Redesigning a nanobody against a histidine kinase

The target is a histidine kinase from Actinomycetes, and the sequence may cover just one of its domains.

Target sequence: MERLPELVRSAGIPVTLSVTPVAVPRLLQLTAYRIVQEALSNVVQHAAASRAAVAVRVDGGALVVDVVDDGAARPSVQPGYGLSGMRERAALVGGTLSAGPDPGGGFRVHAELPLEAP

Starting nanobody, numbered sequentially like the target: QVQLQESGGGLVQAGGSLRLSCAKSGRTGSILAIGWFRQAPGKEREFVAAISPSGKYTNYADSVKGRFTILRDKGMNTAYLQMNSLEPEDTAVYYCAAVVYDEKHFWIETFWGQGTQVTVSS

Structure prediction before any mutation:
Amino acid sequence: MERLPELVRSAGIPVTLSVTPVAVPRLLQLTAYRIVQEALSNVVQHAAASRAAVAVRVDGGALVVDVVDDGAARPSVQPGYGLSGMRERAALVGGTLSAGPDPGGGFRVHAELPLEAP
Amino acid sequence: QVQLQESGGGLVQAGGSLRLSCAKSGRTGSILAIGWFRQAPGKEREFVAAISPSGKYTNYADSVKGRFTILRDKGMNTAYLQMNSLEPEDTAVYYCAAVVYDEKHFWIETFWGQGTQVTVSS
Repeated sequence: MERLPELVRSAGIPVTLSVTPVAVPRLLQLTAYRIVQEALSNVVQHAAASRAAVAVRVDGGALVVDVVDDGAARPSVQPGYGLSGMRERAALVGGTLSAGPDPGGGFRVHAELPLEAP
Repeated sequence: QVQLQESGGGLVQAGGSLRLSCAKSGRTGSILAIGWFRQAPGKEREFVAAISPSGKYTNYADSVKGRFTILRDKGMNTAYLQMNSLEPEDTAVYYCAAVVYDEKHFWIETFWGQGTQVTVSS
């Protein structure tokens, strides 16, 4: 999670980063980082967005990751977006991931990664 | 580079059992999780089960809970999927997957096996 600021700066568009500093297992830190990386890559490549927001927080016993952009409204999933790969990554750590149009416009990737895997 | 090889697939009658094996070879960082996915013809690949290196944490898809058990040997060199009470709907190609941490580059990567066919006849 300490490497998120560098990742966000290299995205090529303005990105607002909000990270609640918490101690989480290294697997979850790396998983969250990878999800953010893939989501931002898709925003830059597919969204015609002028900016994005990344939030990483702890809520209800899970590490919650949100990546939202301000791009044009899109169908829920585009070819080559890599949604299944991100979803599979979340599942391997006991989490979930959803992605699609955000009700406020743009596109949202939302992941919940349990802090205490079963 | 990590290489994964599945084995143990085959044809079995409904209600029967199979045990799949996934052998890891190669050297690239630490394995943080290993699991099984499956893909039926015309469907997307779906999660089946995952296990941590310690064996303490397991996770299962709802469709297989109570019927499938994921196991590992020490060091995560081999993982197993015990499949009991098999149903025709379990017919799919089963893939082993491993999440490997590359400490030098501070990222994880998922590696996949080639898959093994499981066919459950009614």

All structures and binding changes here are a computational model's predictions, not experimental observations.

Q: The starting nanobody has no reliable pose, so neither its G35 in CDR1 nor its F106 in CDR3 has known contacts. How would G35N with F106Y change its predicted engagement with the target?

A: Predicted engagement weakens. There is still no trustworthy pose, so contacts cannot explain the drop, and the starting design remains the running best.

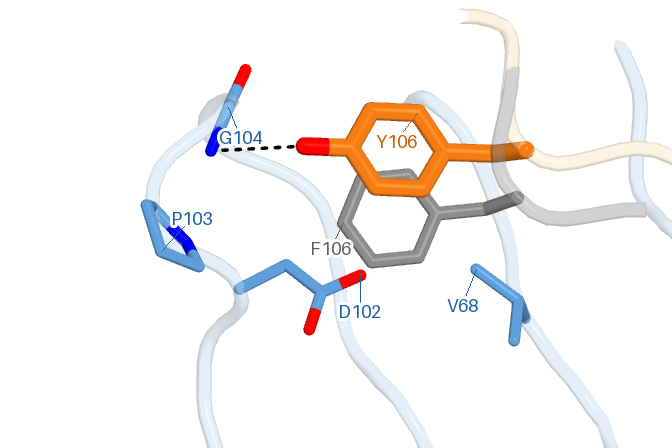
F106Y near the target's V68, D102, P103 and G104, with the old binder overlaid on the new pose (old side chain gray, new one orange, target residues blue). Only one of the repeated predictions is pictured each time, with dashes for its possible hydrogen bonds; the text counts only contacts that most of the models share.

Q: The binder's T110, in CDR3, also has no assignable contacts. Is T110Y predicted to gain or lose affinity?

A: It gains a great deal of predicted affinity, and a credible pose emerges. Y110 rests against the target's helical residues R34, R89 and L92. A broad aromatic ring can cover both a leucine and the hydrocarbon stems of arginines, which probably supplies an anchor that threonine is too short to provide. This design becomes the running best.

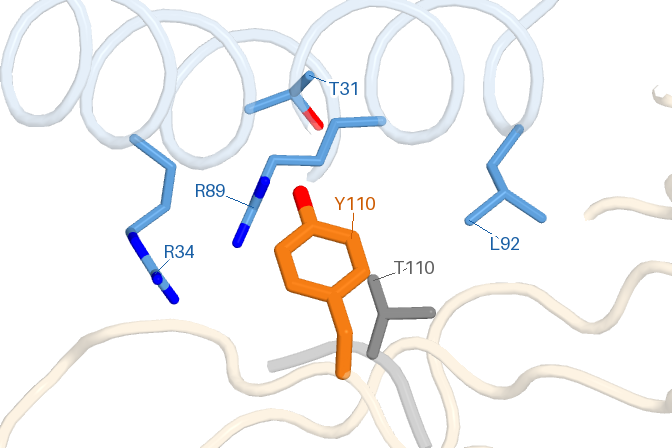
T110Y with the target's T31, R34, R89 and L92.

Q: In this pose, the binder's W107 in CDR3 only grazes the target's R3 and L30. What is the predicted binding consequence of W107D?

A: Predicted binding is essentially unaltered. D107 forms a salt bridge with the target's R34, but the binder's Y110 stops packing against that arginine. One interaction may simply replace the other, and the substitution is not kept.

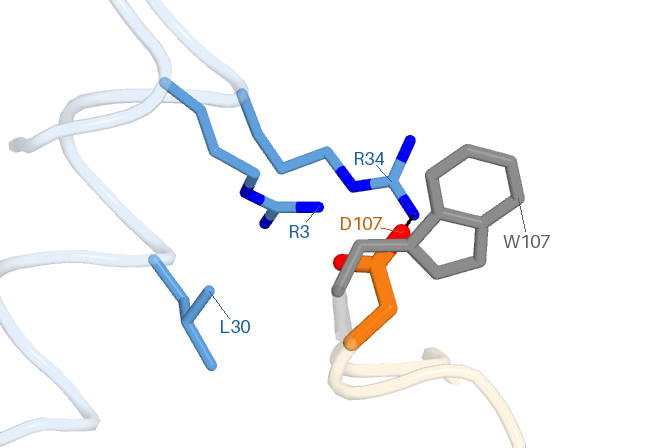
W107D with the target's R3, L30 and R34.

Q: The binder's L32 in CDR1 lies against the target's L27, and its V99 in CDR3 against the target's L92. Would L32F with V99F be expected to disrupt binding?

A: Yes, predicted binding is severely disrupted, and the pose is no longer dependable. Phenylalanine preserves the nonpolar character but adds a bulky, rigid ring, so crowding against the target's helices is a plausible cause. Either substitution could be responsible, and both are dropped.

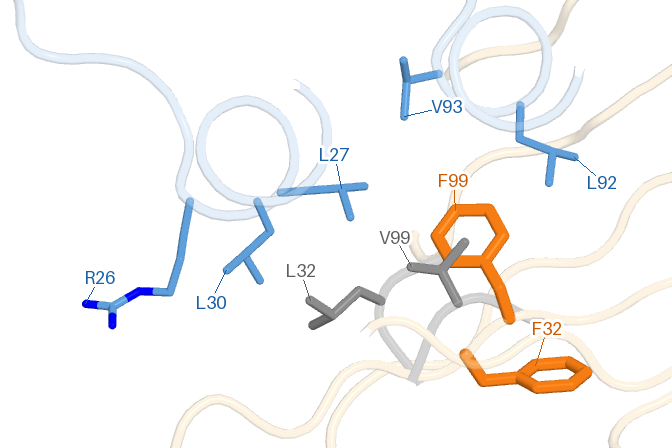
L32F and V99F with the target's R26, L27, L30, L92 and V93.

Q: The binder's F106 hydrogen-bonds through its backbone to the target's R3, while Y110 covers the target's R34, R89 and L92. Does F106W with Y110A reduce predicted affinity?

A: Yes, predicted affinity falls sharply, and the model cannot place the binder with confidence. Losing the ring that first established the pose is the likely cause, although a contribution from W106 cannot be excluded. The running best stands.

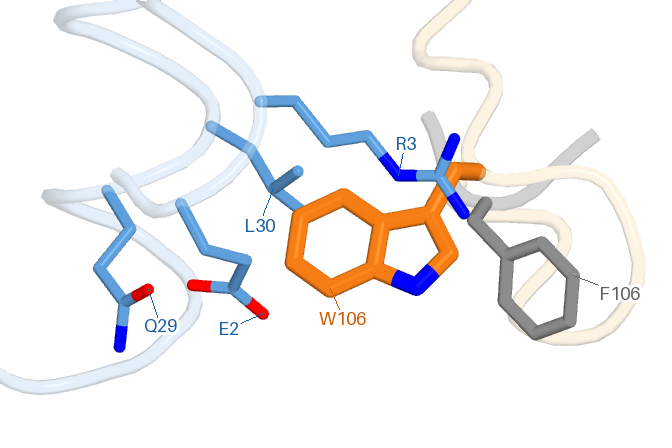
F106W with the target's E2, R3, Q29 and L30.

Q: The binder's I34 in CDR1 just brushes the target's L92, and W107 sits lightly against the target's R3 and L30. Is the design with I34L and W107F predicted to be the better binder?

A: No, it is predicted to be worse and is set aside. L34 makes no consistent contact, and F107 retains only a faint touch on the target's L30. Since position 107 has already tolerated aspartate, suspicion leans toward I34L, whose different branching might shift CDR1, but the pair does not prove it.

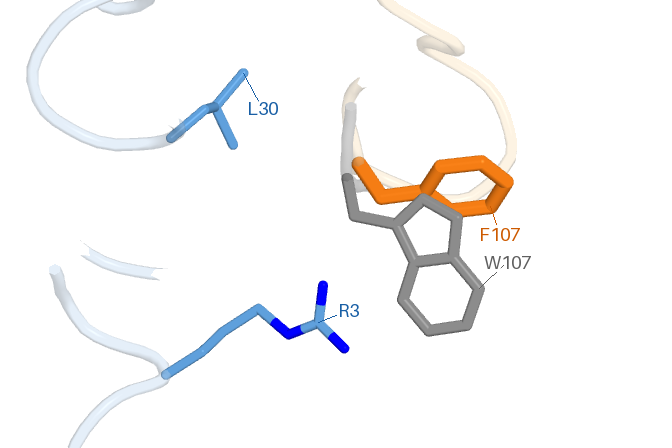
W107F with the target's R3 and L30.

Q: The binder's A50 in CDR2 packs against the target's L92, while W107 has only glancing contacts. How would A50T with W107F change predicted engagement?

A: Predicted engagement is about unchanged, so neither is kept. T50 stays against the target's L92 and adds a hydrogen bond to its backbone, and F107 skims the target's R3 and L30. The new bond may only repay the cost of taking a hydroxyl out of water. The tolerance of W107F here also makes I34L the likelier culprit in the previous design.

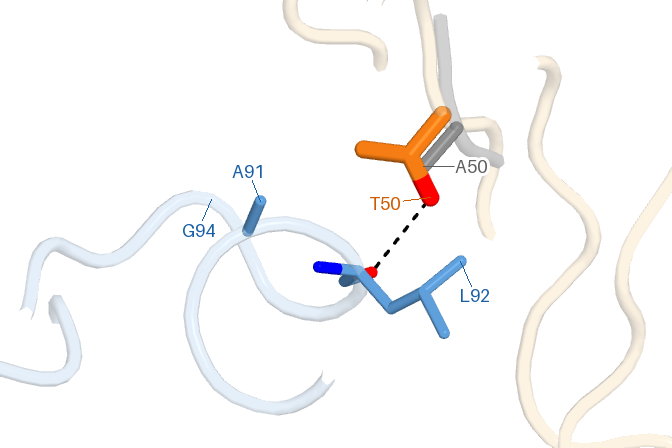
A50T with the target's A91, L92 and G94.

Q: The binder's L32 meets the target's L27, and its Y101 in CDR3 leans on the target's L30. Does the design with L32R and Y101G gain or lose predicted affinity?

A: Neither; predicted affinity is about the same. R32 hardly reaches the target's L27 and G101 has no stable contact, but other contacts rearrange. The binder's A33 and V99 now pack against the target's L27, and the backbone of F106 switches from the target's R3 to R26. Meanwhile the binder's V99 leaves the target's L92, and its N59 leaves the target's G94. This resettling may offset the losses, and the running best is unchanged.

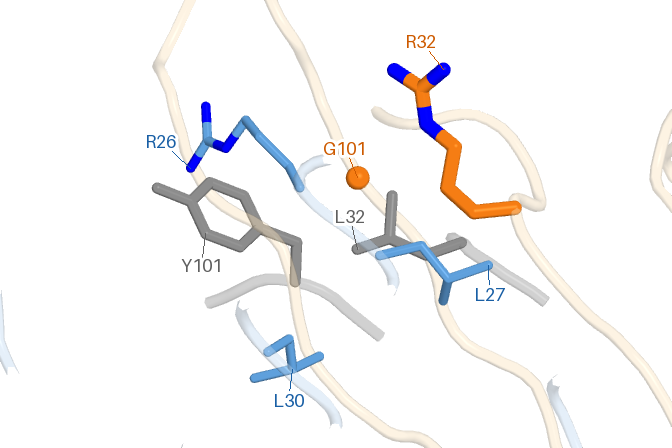
L32R and Y101G with the target's R26, L27 and L30.

Q: The binder's A33 in CDR1 makes slight contact with the target's L27 and L92. What does A33G do to predicted binding?

A: Predicted binding is greatly reduced, and no convincing pose remains. Such light contacts hardly explain so large an effect. Glycine may loosen the backbone or leave a gap where a methyl group fits closely, and alanine stays.

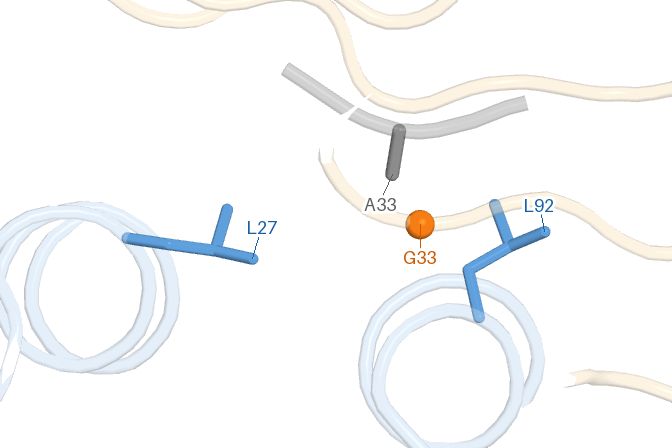
A33G with the target's L27 and L92.

Q: The binder's Y101 rests its side chain on the target's L30. Would Y101L be expected to disrupt binding?

A: Yes, predicted binding suffers, and tyrosine is retained. L101 only just reaches the target's L30, which suggests that being nonpolar is not enough without the ring's reach. Glycine was tolerated here, but only alongside L32R and a rearranged set of contacts.

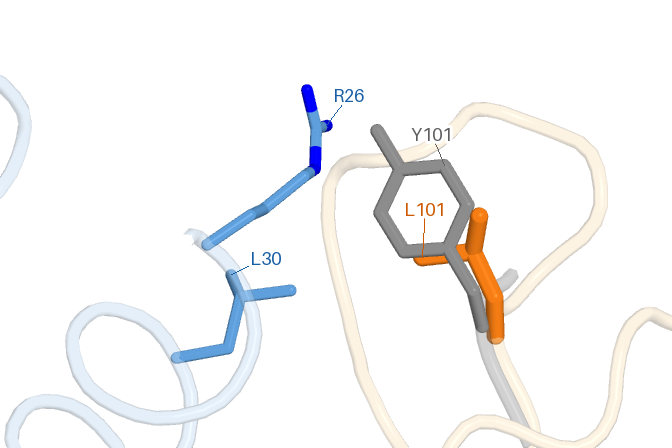
Y101L with the target's R26 and L30.

Q: The binder's A50 presents its methyl group to the target's L92. Does A50D reduce predicted affinity?

A: Yes, predicted affinity drops steeply, and the design is discarded. The binder adopts a different pose, in which D50 hydrogen-bonds to the target's S76 and the backbone of V77, and packs against V77. The original site accepts neutral threonine, so the likely problem is burying a negative charge against leucine.

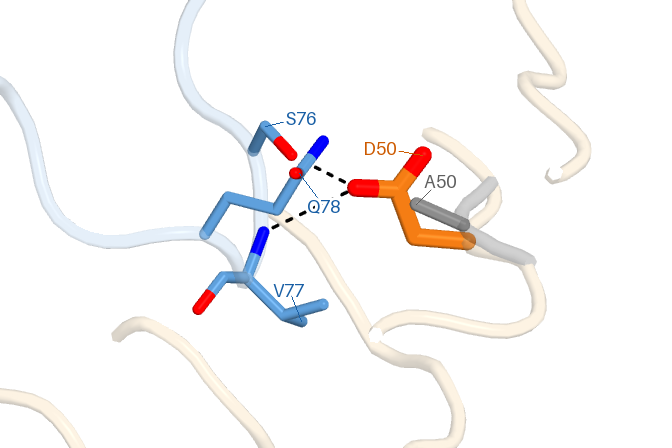
A50D with the target's S76, V77 and Q78, with the old binder overlaid on the new pose.

Q: In CDR3, the binder's F106 bonds through its backbone to the target's R3. Its I108 packs against the target's L30 and R34, with a backbone hydrogen bond to R34. Is the design with F106G and I108V predicted to bind better?

A: No, it is predicted to be comparable and is not adopted. G106 only skims the target's R3 and L30, while V108 gives up packing on R34 but keeps the L30 contact and the backbone bond. Apparently the ring at 106 is dispensable, and a smaller branched residue can do the basic job at 108.

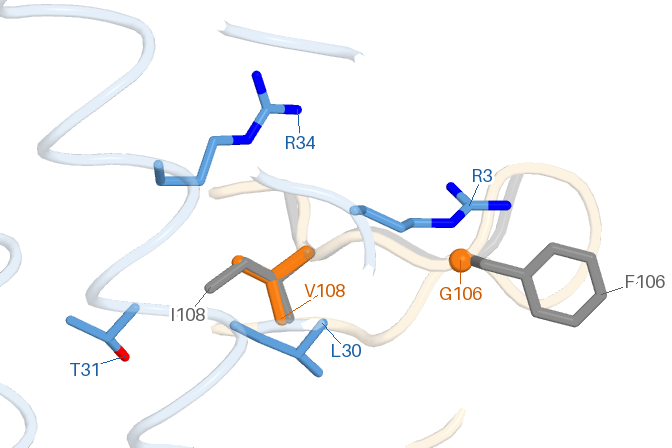
F106G and I108V with the target's R3, L30, T31 and R34.

Q: The binder's Y101 packs against the target's L30, one helical turn from the target's R26. How would Y101D change predicted engagement?

A: Predicted engagement weakens, so Y101 stays. D101 packs against the target's R26 and forms a salt bridge with it, but leaves L30. A charge pair that probably competes with water seems a poor exchange for that nonpolar contact.

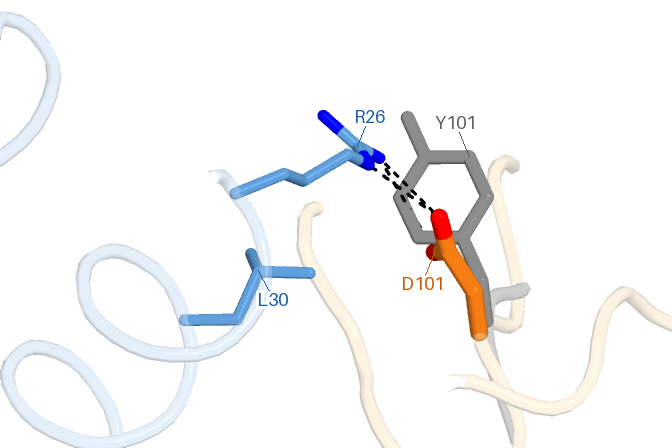
Y101D with the target's R26 and L30.

Q: The binder's F106 holds the target's R3 by a backbone hydrogen bond. Is F106L alone predicted to gain or lose affinity?

A: Neither; predicted affinity holds about level. L106 keeps the bond, as one might expect of a main-chain interaction, although the binder's Y57 loses contact with the target's P118. The substitution is not carried forward.

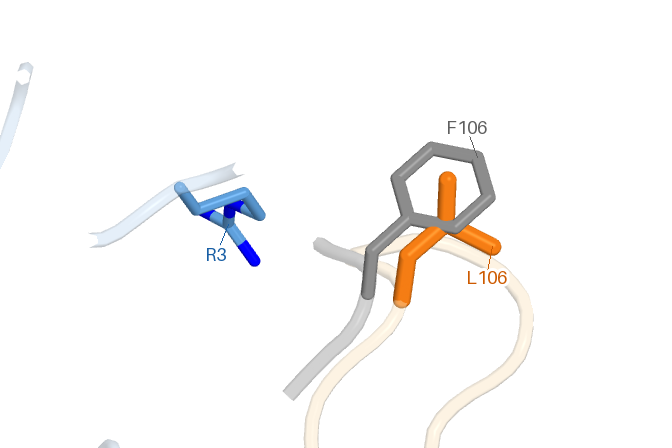
F106L with the target's R3.

Q: In CDR2, the binder's P53 has no lasting target contact, and its Y57 lies against A117 and P118 in the target's C-terminal loop. What is the predicted binding consequence of P53M with Y57R?

A: Predicted binding is enhanced, and this becomes the running best. R57 packs against the target's L28 and A117 and hydrogen-bonds to the backbone of its V93, P114 and L115. Arginine's long stem and hydrogen-donating tip suit a cluster of backbone carbonyls, and may tie the end of a helix to the neighboring strand and loop. M53 makes no persistent contact, so R57 is the likelier contributor, though it is not tested alone. The gain comes even though the binder's F106 loses its bond to the target's R3 and Y110 comes off the target's R34.

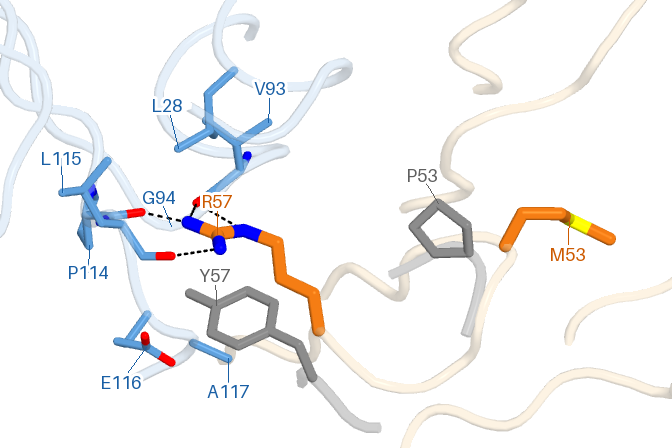
Y57R and P53M with the target's L28, V93, G94, P114, L115, E116 and A117.

Q: In the new running best, the binder's A50 still touches the target's L92, and F106 packs against the target's R3. Would A50S with F106L be expected to disrupt binding?

A: No, predicted binding looks undisturbed. S50 packs against the target's L92 and hydrogen-bonds to its backbone, while L106 restores the backbone bond to the target's R3. As with threonine, a small hydroxyl-bearing residue seems to fit at 50 without a net benefit. Neither substitution is kept.

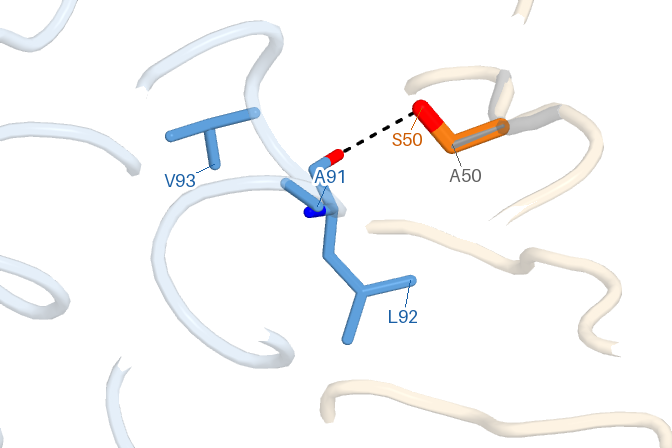
A50S with the target's A91, L92 and V93.

Q: The binder's Y101 now spans the target's R26 and L30. Does Y101L reduce predicted affinity in this background?

A: Yes, predicted affinity decreases again, and the running best stands. L101 makes only marginal contact with either target residue, supporting the idea that tyrosine covers this stretch of helix better than leucine can.

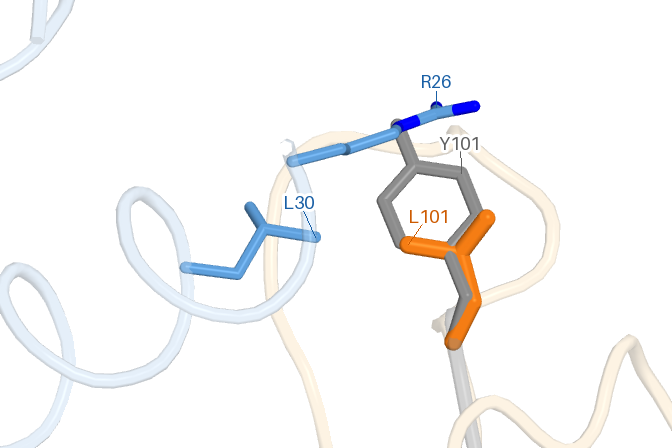
Y101L with the target's R26 and L30.

Q: The binder's G35 in CDR1 sits just within touching distance of the target's L92. Is G35M predicted to make a better binder?

A: No, it is predicted to be far worse, with no reliable pose, and is rejected. The target's L92 probably needs the space that glycine leaves open. The earlier decline with G35N fits this reading, although that design also carried F106Y and had no dependable pose to lose.

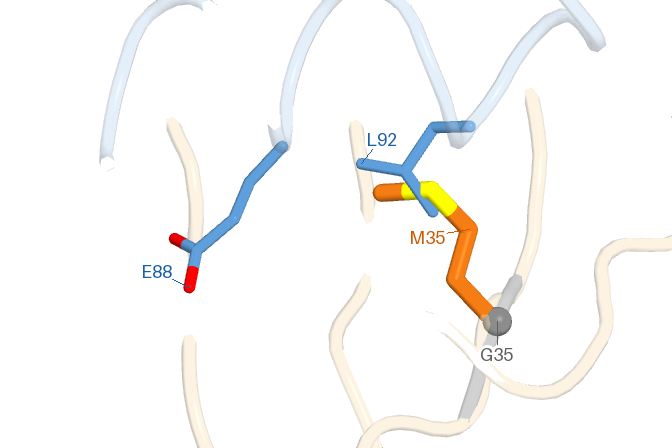
G35M with the target's E88 and L92, with the variant overlaid on the earlier design's pose.

Q: The binder's F106 packs against the target's R3, and its I108 contacts the target's L30 and R34, including a backbone bond to R34. How would F106L with I108L change predicted engagement?

A: Predicted engagement strengthens, and both substitutions are kept. L106 packs against the target's R3 and bonds to it through the backbone. L108 keeps the L30 contact and the backbone bond to R34, but trades packing on R34 for T31. The binder's W107 now settles against the target's R34 and Q37. F106L brought no gain earlier, so leucine's shape at 108 may be what lets the loop lie closer along the helix, though the two could act together.

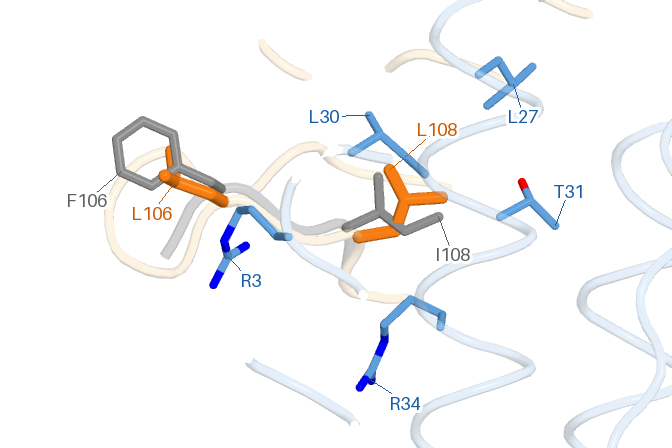
I108L and F106L with the target's R3, L27, L30, T31 and R34.

That design is the overall best. It carries P53M, Y57R, F106L, I108L and T110Y, has a confidently modelled interface, and is predicted to bind far better than the start.

Final sequence: QVQLQESGGGLVQAGGSLRLSCAKSGRTGSILAIGWFRQAPGKEREFVAAISMSGKRTNYADSVKGRFTILRDKGMNTAYLQMNSLEPEDTAVYYCAAVVYDEKHLWLEYFWGQGTQVTVSS

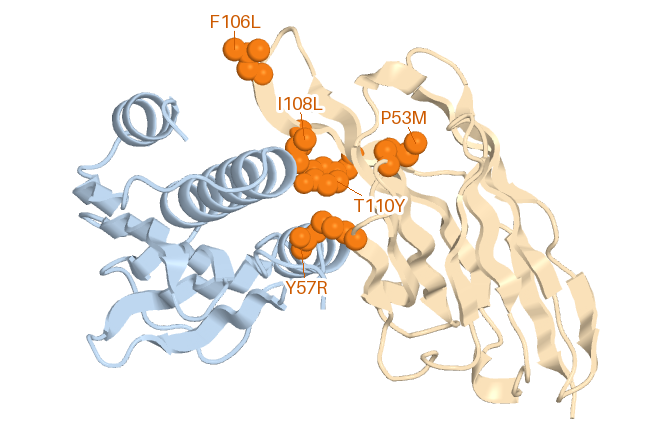
The whole final complex, with the target pale blue, the binder pale orange and side chains that differ from the start as orange spheres.

The predictions favor a binder that surrounds the target's L92. Tyrosine at binder position 110, covering the target's R89 and L92, gives the clearest single gain. Around it, the favored residues are compact: glycine at 35, alanine at 33, valine at 99, and alanine or another small neutral residue at 50. The binder's framework helps, with F37, F47 and W112 packing around the target's E88, A91 and L92, and R45 forming a salt bridge with E88.

Along the target's helix from R26 to Q37, the predictions favor nonpolar and aromatic coverage from the binder's L32, Y101, W107 and L108, with the binder's E109 and the backbone of L108 holding the target's R34. Binder position 106 is fairly permissive, and leucine serves well there alongside L108. At binder position 57, arginine appears to suit the target's backbone at V93, P114 and L115.

The predictions argue against bulk at binder position 35, glycine at 33, a negative charge at 50, leucine or aspartate at 101, paired phenylalanines at 32 and 99, and probably leucine at 34 or loss of the ring at 110. An added salt bridge or a lone hydrogen bond is no guarantee of a predicted gain, particularly when it costs existing packing.